Client: The target is phosphohistidine phosphatase SixA from Jeotgalibaca dankookensis: MEGSLYLIRHGKAGAAQRGKNDFYRPLTEVGQTEWREFLQTMKPLIETEDLHVWTSPLLRAKQTTDIFNETFQIDSSTEKDFLVNGDLQACLKNLQELEQPFRVACIGHEPYLTAWLSELTGKRVKVDKGTILKIDFKDNRATLDWRQSSNRKSLFN

The starting minibinder is: MELTPKEIMELYLEKLRKLKAEIDELEAKKGAKADKKRLKELKEEKFKVRHAKHDFVLKVHGGDV

Structure prediction before any mutation:
Amino acid sequence: MEGSLYLIRHGKAGAAQRGKNDFYRPLTEVGQTEWREFLQTMKPLIETEDLHVWTSPLLRAKQTTDIFNETFQIDSSTEKDFLVNGDLQACLKNLQELEQPFRVACIGHEPYLTAWLSELTGKRVKVDKGTILKIDFKDNRATLDWRQSSNRKSLFN
Amino acid sequence: MELTPKEIMELYLEKLRKLKAEIDELEAKKGAKADKKRLKELKEEKFKVRHAKHDFVLKVHGGDV
């Protein structure tokens, strides 16, 4: 299996609230603005030719995906349940089915993205909201190429 | 002995995988009215299981998923 995989944690959203349907929790206005501005700086680093965009069906992930697609002039995305379910094996199966080399962006959630990175590459990093991990596959080996984050916390520490 | 959070998550994933497989099989077979009712029931069950899993994750991981 050979290609580039961008794992993306959705942008900043409001706090989760017990008893509310968490699937409809949206990005904050600040979260949308920070994500949009950050993506301008990512244009040289993201290879968009024949890029497939896969998104969690949750509203905050879909909003993150919409801003991504606007920035990179991509006209479609596909909802994938494995991004909300945390099913790495289903994700790998879907990658295997693409023409190789693949280029795929996945917009999803913690705690799954940290776990996926560790399982794929052995790297243990914190994945803050609005973080992009670029993972390269070659000869069925996955390596972390880079990590970039829009997180204000990392900018002020 | 009680199940660990990891074991509980694995049970949820197994259930979701089985529901997806049955839904995909039915969606490949068009036509019968009984198939449409069963498909609706399976999609509703998948929705409930996915939400239960998500709520469990929020509880275990302190709410920032």
């Amino acid at each position: 299996m050979e290609g580039s995989l961008y794992l993306i944690r959705h942008g900043k959203a409001g706090a989760a609230q017990r008893g509310k349907n968490d699937f409809y929790r949206p990005l904050t206005e600040v979260g949308q603005t920070e994500w949009r501005e950050f993506l301008q700086t990512m244009k040289p680093l993201i290879e968009t030719e024949d890029l497939h965009v896969w998104t969690s069906p949750l509203l905050r992930a879909k909003q993150t995906t919409d801003i991504f697609n606007e920035t990179f002039q991509i006209d479609s995305s596909t909802e994938k349940d494995f991004l909300v379910n945390g099913d790495l094996q289903a994700c790998l199966k879907n990658l295997q089915e693409l023409e190789q080399p693949f280029r795929v962006a996945c917009i999803g959630h913690e705690p799954y993205l940290t776990a996926w990175l560790s399982e794929l590459t052995g790297k243990r990093v914190k994945v803050d909201k609005g973080t992009i991990l670029k993972i390269d596959f070659k000869d069925n080996r996955a390596t972390l190429d880079w990590r970039q984050s829009s997180n204000r916390k990392s900018l002020f520490n | 002995m009680e199940l660990t959070p990891k074991e509980i998550m694995e049970l949820y994933l197994e259930k979701l995988r089985k529901l997806k497989a049955e839904i995909d099989e039915l969606e490949a077979k068009k036509g019968a009215k009984a198939d449409k009712k069963r498909l609706k029931e399976l999609k509703e069950e998948k929705f409930k299981v996915r939400h239960a899993k998500h709520d469990f994750v929020l509880k275990v991981h302190g709410g920032d998923v």

Consultant: All structures and outcomes here come from computational predictions of the interface, not from measurements.

Client: Are leucine in place of Lys53 and arginine in place of His54 likely to strengthen binding?

Consultant: No, they probably weaken it greatly. In the starting design, our first template, binder Lys53 hydrogen-bonds to the target's Tyr112 and Asn85 backbone, while binder His54 bonds to target Asp22 and rests against Phe23. Leucine's side chain cannot hydrogen-bond, and arginine lacks histidine's compact ring. The variant cannot be placed reliably, so its contacts are unknown.

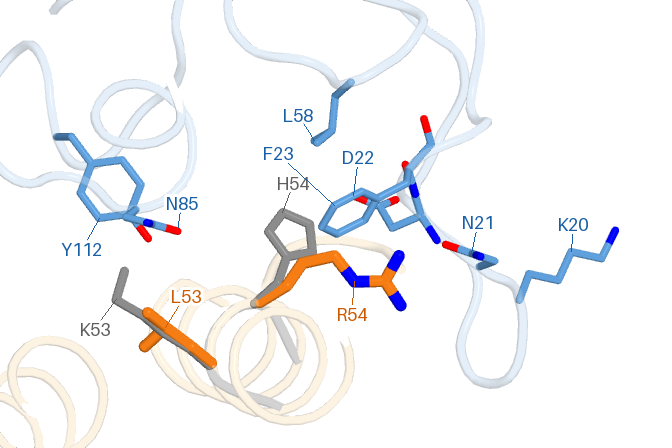
Leucine at 53 and arginine at 54, overlaid on the template's pose near target Asp22, Phe23, Asn85 and Tyr112, with old side chains gray, new ones orange and target residues blue. In every panel, a dashed line is a polar contact in that particular model; the text goes by what most predictions agree on, which may be fewer bonds.

Client: How would methionine in place of His61 and glutamine in place of Asp64 affect complex formation?

Consultant: It is predicted to be strongly disfavoured. Binder His61 lies against target Pro111, and binder Asp64 forms salt bridges with target Arg9 and Lys129. No dependable pose emerges, but removing the charge that suits those basic residues may be costly.

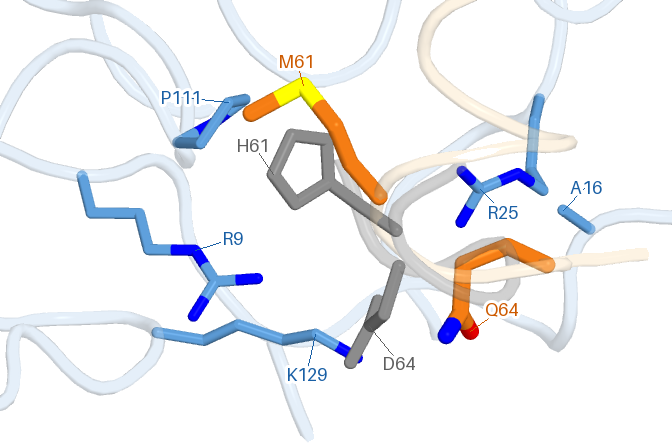
Methionine at 61 and glutamine at 64, overlaid on the template's pose near target Arg9, Pro111 and Lys129.

Client: With alanine in place of Leu13 and methionine in place of Leu58, would the binder lose grip?

Consultant: Yes, its predicted grip loosens. Binder Leu13 covers target Asn85 and Asp87, and binder Leu58 touches target Asp22. Alanine offers less packing surface, though the variant's position is too uncertain to confirm a cause.

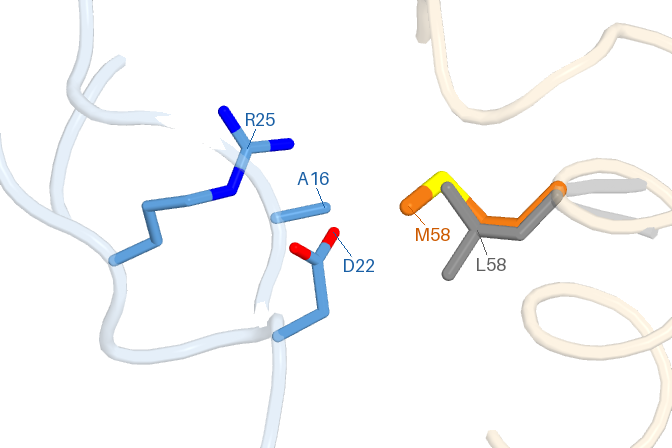
Methionine at binder position 58, near target Ala16, Asp22 and Arg25.

Client: Are methionine in place of Leu16 and glutamate in place of Asp64 likely to help?

Consultant: No, binding probably weakens sharply. Binder Leu16 leans on target Asn85. Glutamate keeps the charge of binder Asp64 but reaches further, which might misalign its salt bridges. Without a trustworthy pose, that is conjecture.

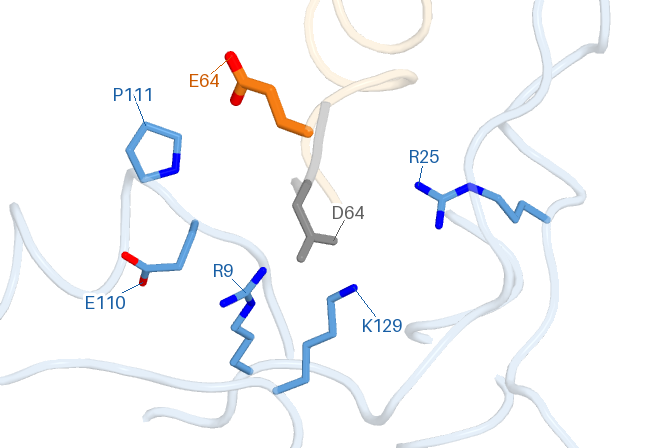
Glutamate at binder position 64, near target Arg9 and Lys129.

Client: Predict the outcome of phenylalanine in place of Leu13 and glutamate in place of Arg50.

Consultant: Complex formation is predicted to be disfavoured. Binder Arg50 touches target Phe23 and pairs with Asp81, which glutamate could repel. The bulkier ring at 13 may also fit poorly, but the variant's placement is unresolved.

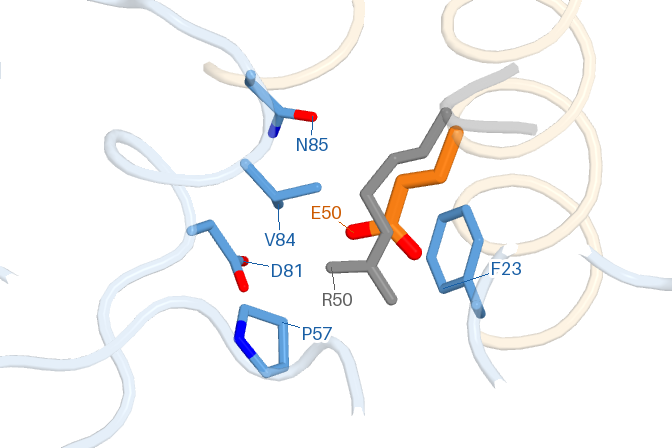
Glutamate at binder position 50, near target Phe23 and Asp81.

Client: Would asparagine in place of His51 loosen the grip?

Consultant: No, the predicted grip stays about the same. Binder His51 packs against target Phe23, which asparagine only grazes, and binder Lys53 loses its bond to the target's Asn85 backbone. Those losses seem tolerable, but the template stays unchanged.

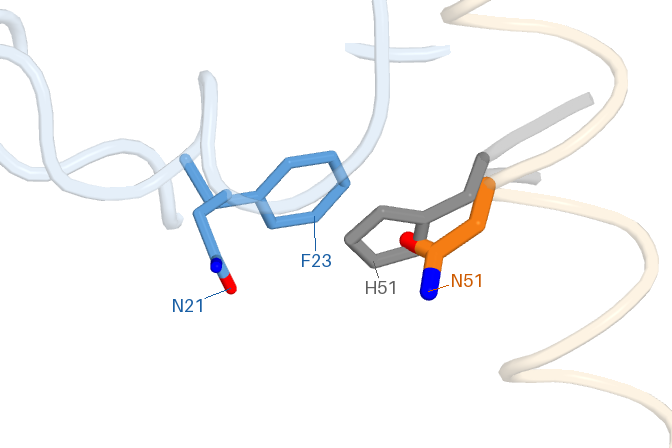
Asparagine at binder position 51, near target Asn21 and Phe23.

Client: Are isoleucine in place of Met9 and leucine in place of His61 likely to strengthen binding?

Consultant: No, they probably weaken it greatly. Binder Met9 touches target Tyr112, and binder His61 meets target Pro111. A flat ring may suit that proline better than leucine does, although the variant has no reliable pose to inspect.

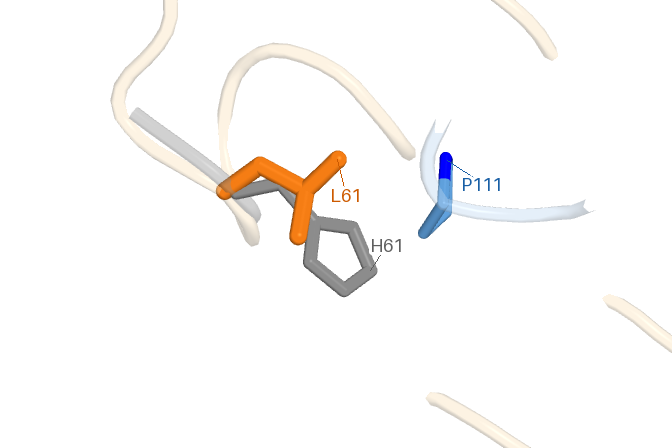
Leucine at binder position 61, overlaid on the template's pose beside target Pro111.

Client: What does methionine in place of Arg50 do to complex formation?

Consultant: It is predicted to be favoured, and this design becomes the template. Arginine's salt bridge to target Asp81 goes, while methionine packs against both Phe23 and Asp81. A flexible, nonpolar chain may fit beside the aromatic ring without the cost of stripping water from a charge.

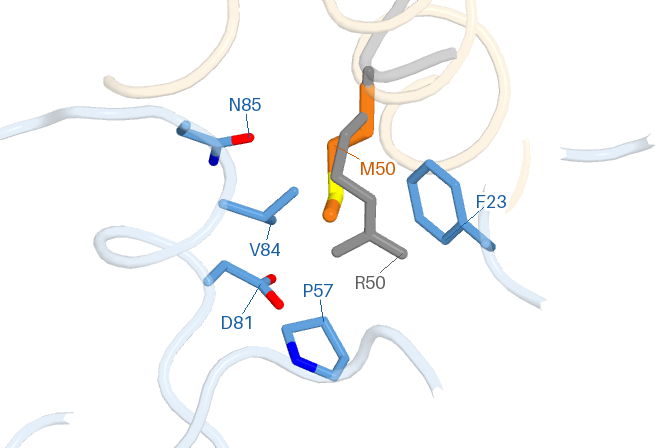
Methionine at binder position 50, near target Phe23, Asp81 and Val84.

Client: With lysine in place of Arg17 and asparagine in place of Asp64, would it lose grip?

Consultant: Yes, its grip is expected to loosen. Lysine preserves the salt bridge to target Asp87. Asparagine, however, trades the salt bridges with target Arg9 and Lys129 for hydrogen bonding to Arg9, and binder Val57 leaves target Pro111. The missing charge is the likelier cause.

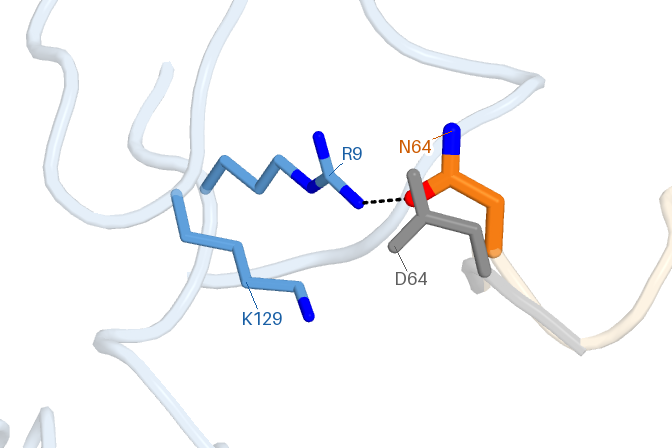
Asparagine at binder position 64, near target Arg9 and Lys129.

Client: Are phenylalanine in place of Leu58 and glutamate in place of Lys59 likely to strengthen binding?

Consultant: Yes, likely, and both enter the template. Leucine touched only target Asp22, whereas phenylalanine also reaches Ala16 and Arg18. Binder Lys59 had no lasting partner, but glutamate pairs with that same arginine. Gripping this target loop apparently outweighs the losses: binder Met50 leaves target Phe23, and binder Asp64 gives up its backbone bond to target Arg9 and its bridge to Lys129.

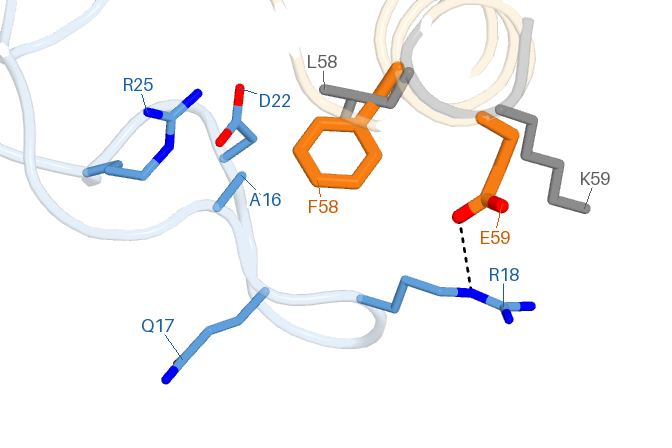
Phenylalanine at 58 and glutamate at 59, near target Ala16, Arg18 and Asp22.

Client: Predict the outcome of tyrosine in place of Val65.

Consultant: Complex formation is predicted to be strongly disfavoured. The backbone of binder Val65 hydrogen-bonds to target His10 and Arg60. Tyrosine loses those bonds and lies against target Pro111, suggesting its ring is too large for the original site. Contacts shift elsewhere too, with binder Phe58 leaving target Asp22.

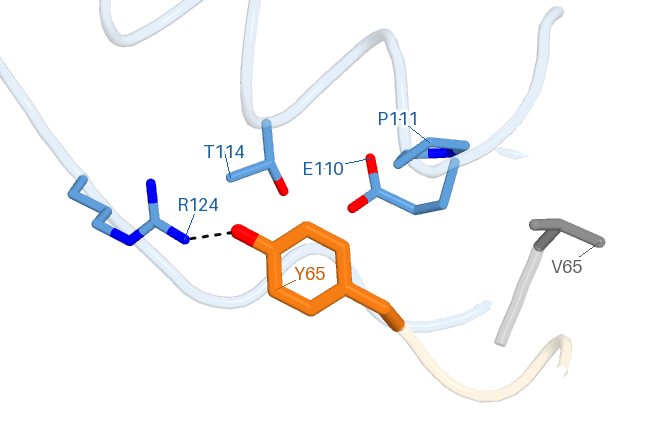
Tyrosine at binder position 65 near target Glu110 and Pro111, with the template overlaid on the new pose.

Client: Would glutamate in place of Lys15 and glycine in place of Lys33 loosen the grip?

Consultant: No, the predicted grip is much the same. Neither binder position engages the target consistently, before or after, and the template is kept.

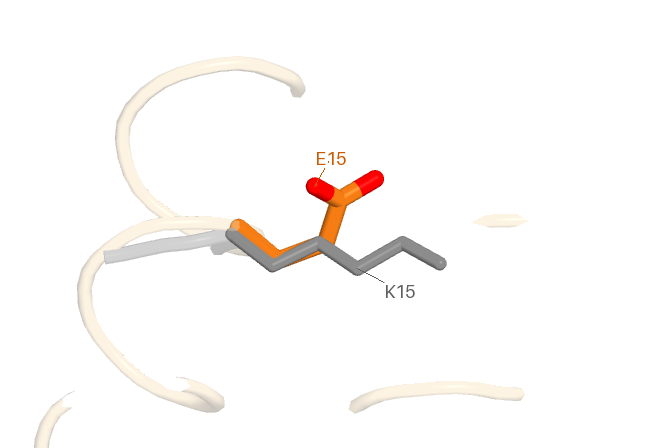
Glutamate at binder position 15, with no target residue close enough to draw.

Client: Are asparagine in place of Glu2 and arginine in place of Lys29 likely to strengthen binding?

Consultant: No, they are probably neutral. Both sit in binder loops without stable target contacts. Elsewhere, binder His51 gains a hydrogen bond to target Asn21 and some packing is added, but the template stands.

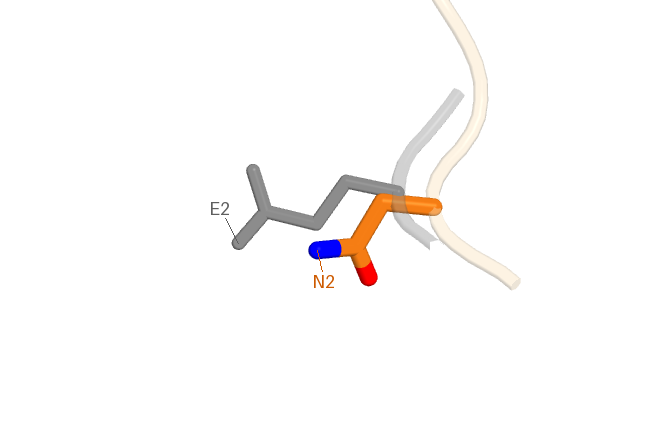
Asparagine at binder position 2, with no target residue close enough to draw.

Client: How would serine in place of Met9 and glutamate in place of Lys15 affect complex formation?

Consultant: It is predicted to be favoured, so both join the template. Binder Met9 now only brushed target Tyr112, and neither new residue holds a contact. Binder Met50 regains target Phe23, and binder Glu59 packs against target Arg18. The preceding neutral design made those gains too, so contacts do not explain this result.

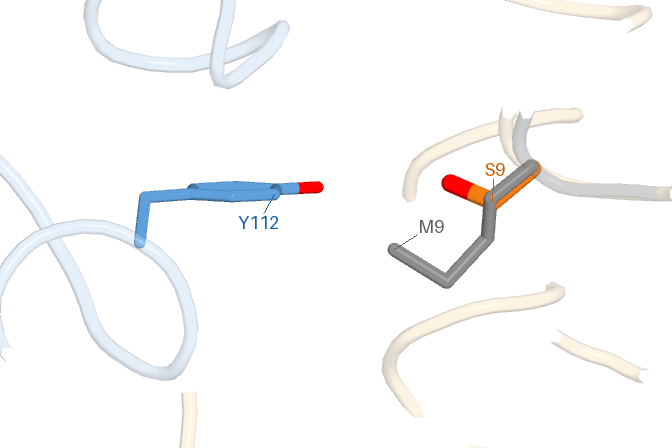
Serine at binder position 9, near target Tyr112.

Client: With tryptophan in place of Met50 and tyrosine in place of Glu59, would it lose grip?

Consultant: Yes, its predicted grip loosens greatly. Tryptophan keeps target Phe23 and swaps Asp81 for the target's Leu58 and Val84. Its bulk may crowd its neighbours, since binder His51 and His54 lose target Phe23 and binder Phe58 loses target Asp22. Tyrosine still touches target Arg18 but cannot form the salt bridge.

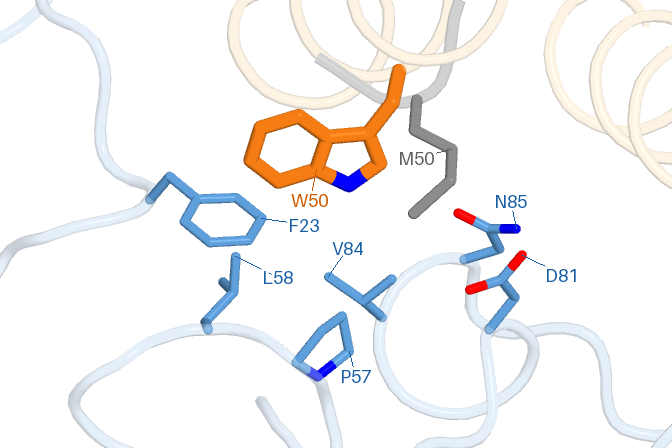
Tryptophan at binder position 50, near target Phe23, Leu58 and Val84.

Client: Are arginine in place of Lys46 and glutamate in place of Lys53 likely to help?

Consultant: No, binding probably weakens sharply. Arginine retains the salt bridge to target Asp81 and adds packing. Glutamate still bonds to target Tyr112 and touches Asn85, but loses the bond to its backbone. That may matter, because lysine can donate a hydrogen bond to a carbonyl and charged glutamate cannot.

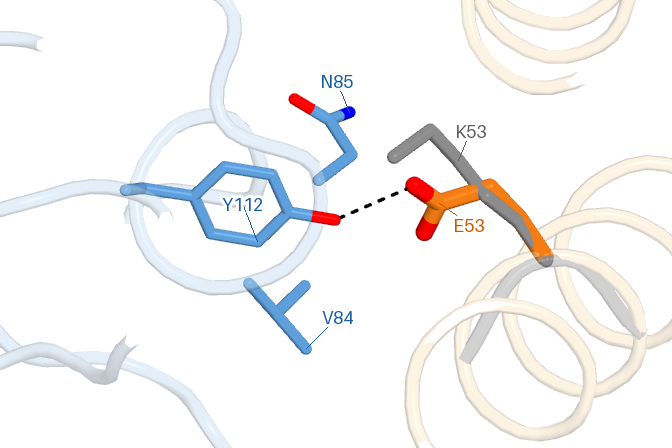
Glutamate at binder position 53, near target Val84, Asn85 and Tyr112.

Client: Predict the outcome of phenylalanine in place of Leu13 and serine in place of Leu16.

Consultant: Complex formation is predicted to be strongly disfavoured. Both binder leucines covered target Asn85. Phenylalanine keeps only target Asp87, serine scarcely reaches Asn85, and binder Lys53 loses its bond to target Tyr112. The leucines may seat the first helix against this patch.

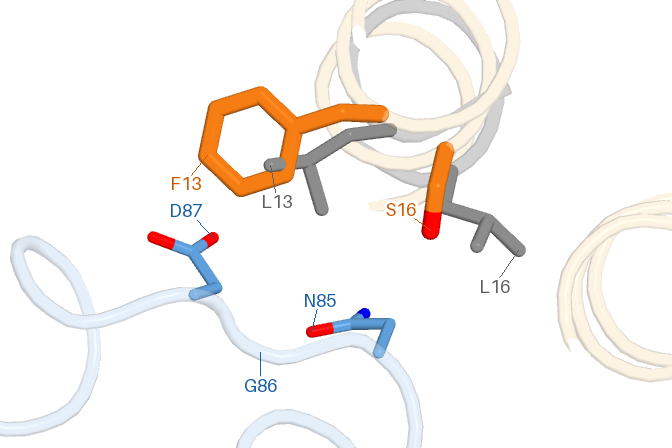
Phenylalanine at 13 and serine at 16, near target Asn85, Gly86 and Asp87.

Client: Would asparagine in place of Leu13 and aspartate in place of Arg17 loosen the grip?

Consultant: Yes, a large loss is expected. Asparagine gives up most of leucine's packing, and aspartate replaces the salt bridge to target Asp87 with a nearby like charge, which presumably repels it. Binder Met50 and Lys53 also lose target Phe23 and Tyr112, respectively.

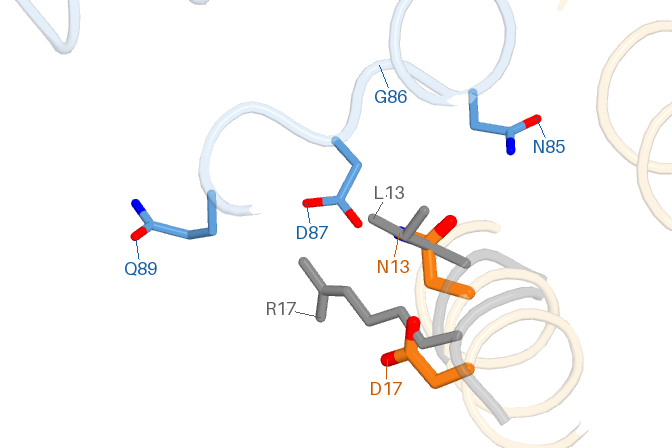
Asparagine at 13 and aspartate at 17, near target Asn85, Asp87 and Gln89.

Client: Are alanine in place of Met50 and aspartate in place of Glu59 likely to strengthen binding?

Consultant: No, they probably weaken it. Alanine loses target Asp81 and only skims Phe23 and Asn85. Aspartate keeps the salt bridge to target Arg18 but not the packing, and binder Leu13 slips off target Asn85. Both side chains may simply be too short.

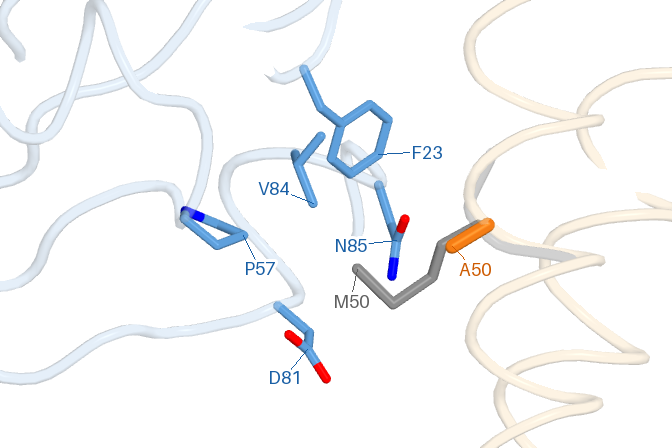
Alanine at binder position 50, near target Phe23, Asp81 and Asn85.

Client: Which design is best overall?

Consultant: The one carrying Ser9, Glu15, Met50, Phe58 and Glu59, predicted to bind far better than the start, with a confidently modelled interface: MELTPKEISELYLEELRKLKAEIDELEAKKGAKADKKRLKELKEEKFKVMHAKHDFVFEVHGGDV

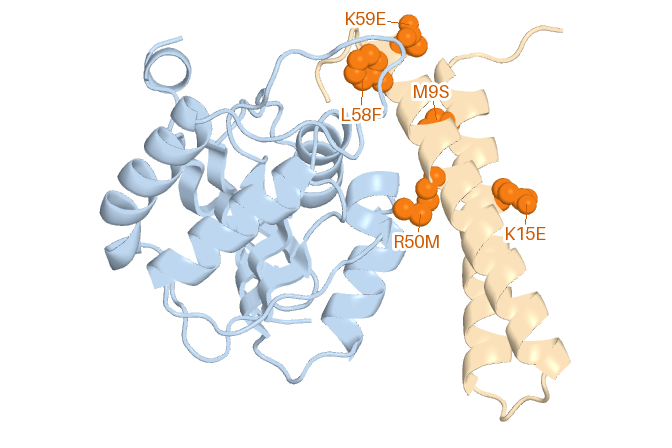
The final complex, with the target pale blue, the binder pale orange and side chains that differ from the start as orange spheres.

Client: What does this target want from a binder?

Consultant: On the binder's first helix, the predictions favour leucines at 13 and 16 over target Asn85, and a positive residue at 17 facing target Asp87.

On the second helix, they favour a medium-sized nonpolar chain at 50 beside target Phe23, a hydrogen-bond donor at 53 for target Asn85 and Tyr112, and an aromatic ring at 58 with glutamate at 59 around target Arg18. The best design also keeps Lys46 for target Asp81, His54 for target Asp22 and Phe23, and Val57 and His61 for target Pro111. At the tail, the predictions favour Asp64 facing target Arg9, and a compact Val65 whose backbone reaches target His10 and Arg60.

They argue against tyrosine at 65, very large or tiny residues at 50, acidic residues at 17, 50 or 53, and replacing Leu13, His61 or Asp64. Apart from the tyrosine, those warnings rest on paired substitutions, so each position's share is uncertain.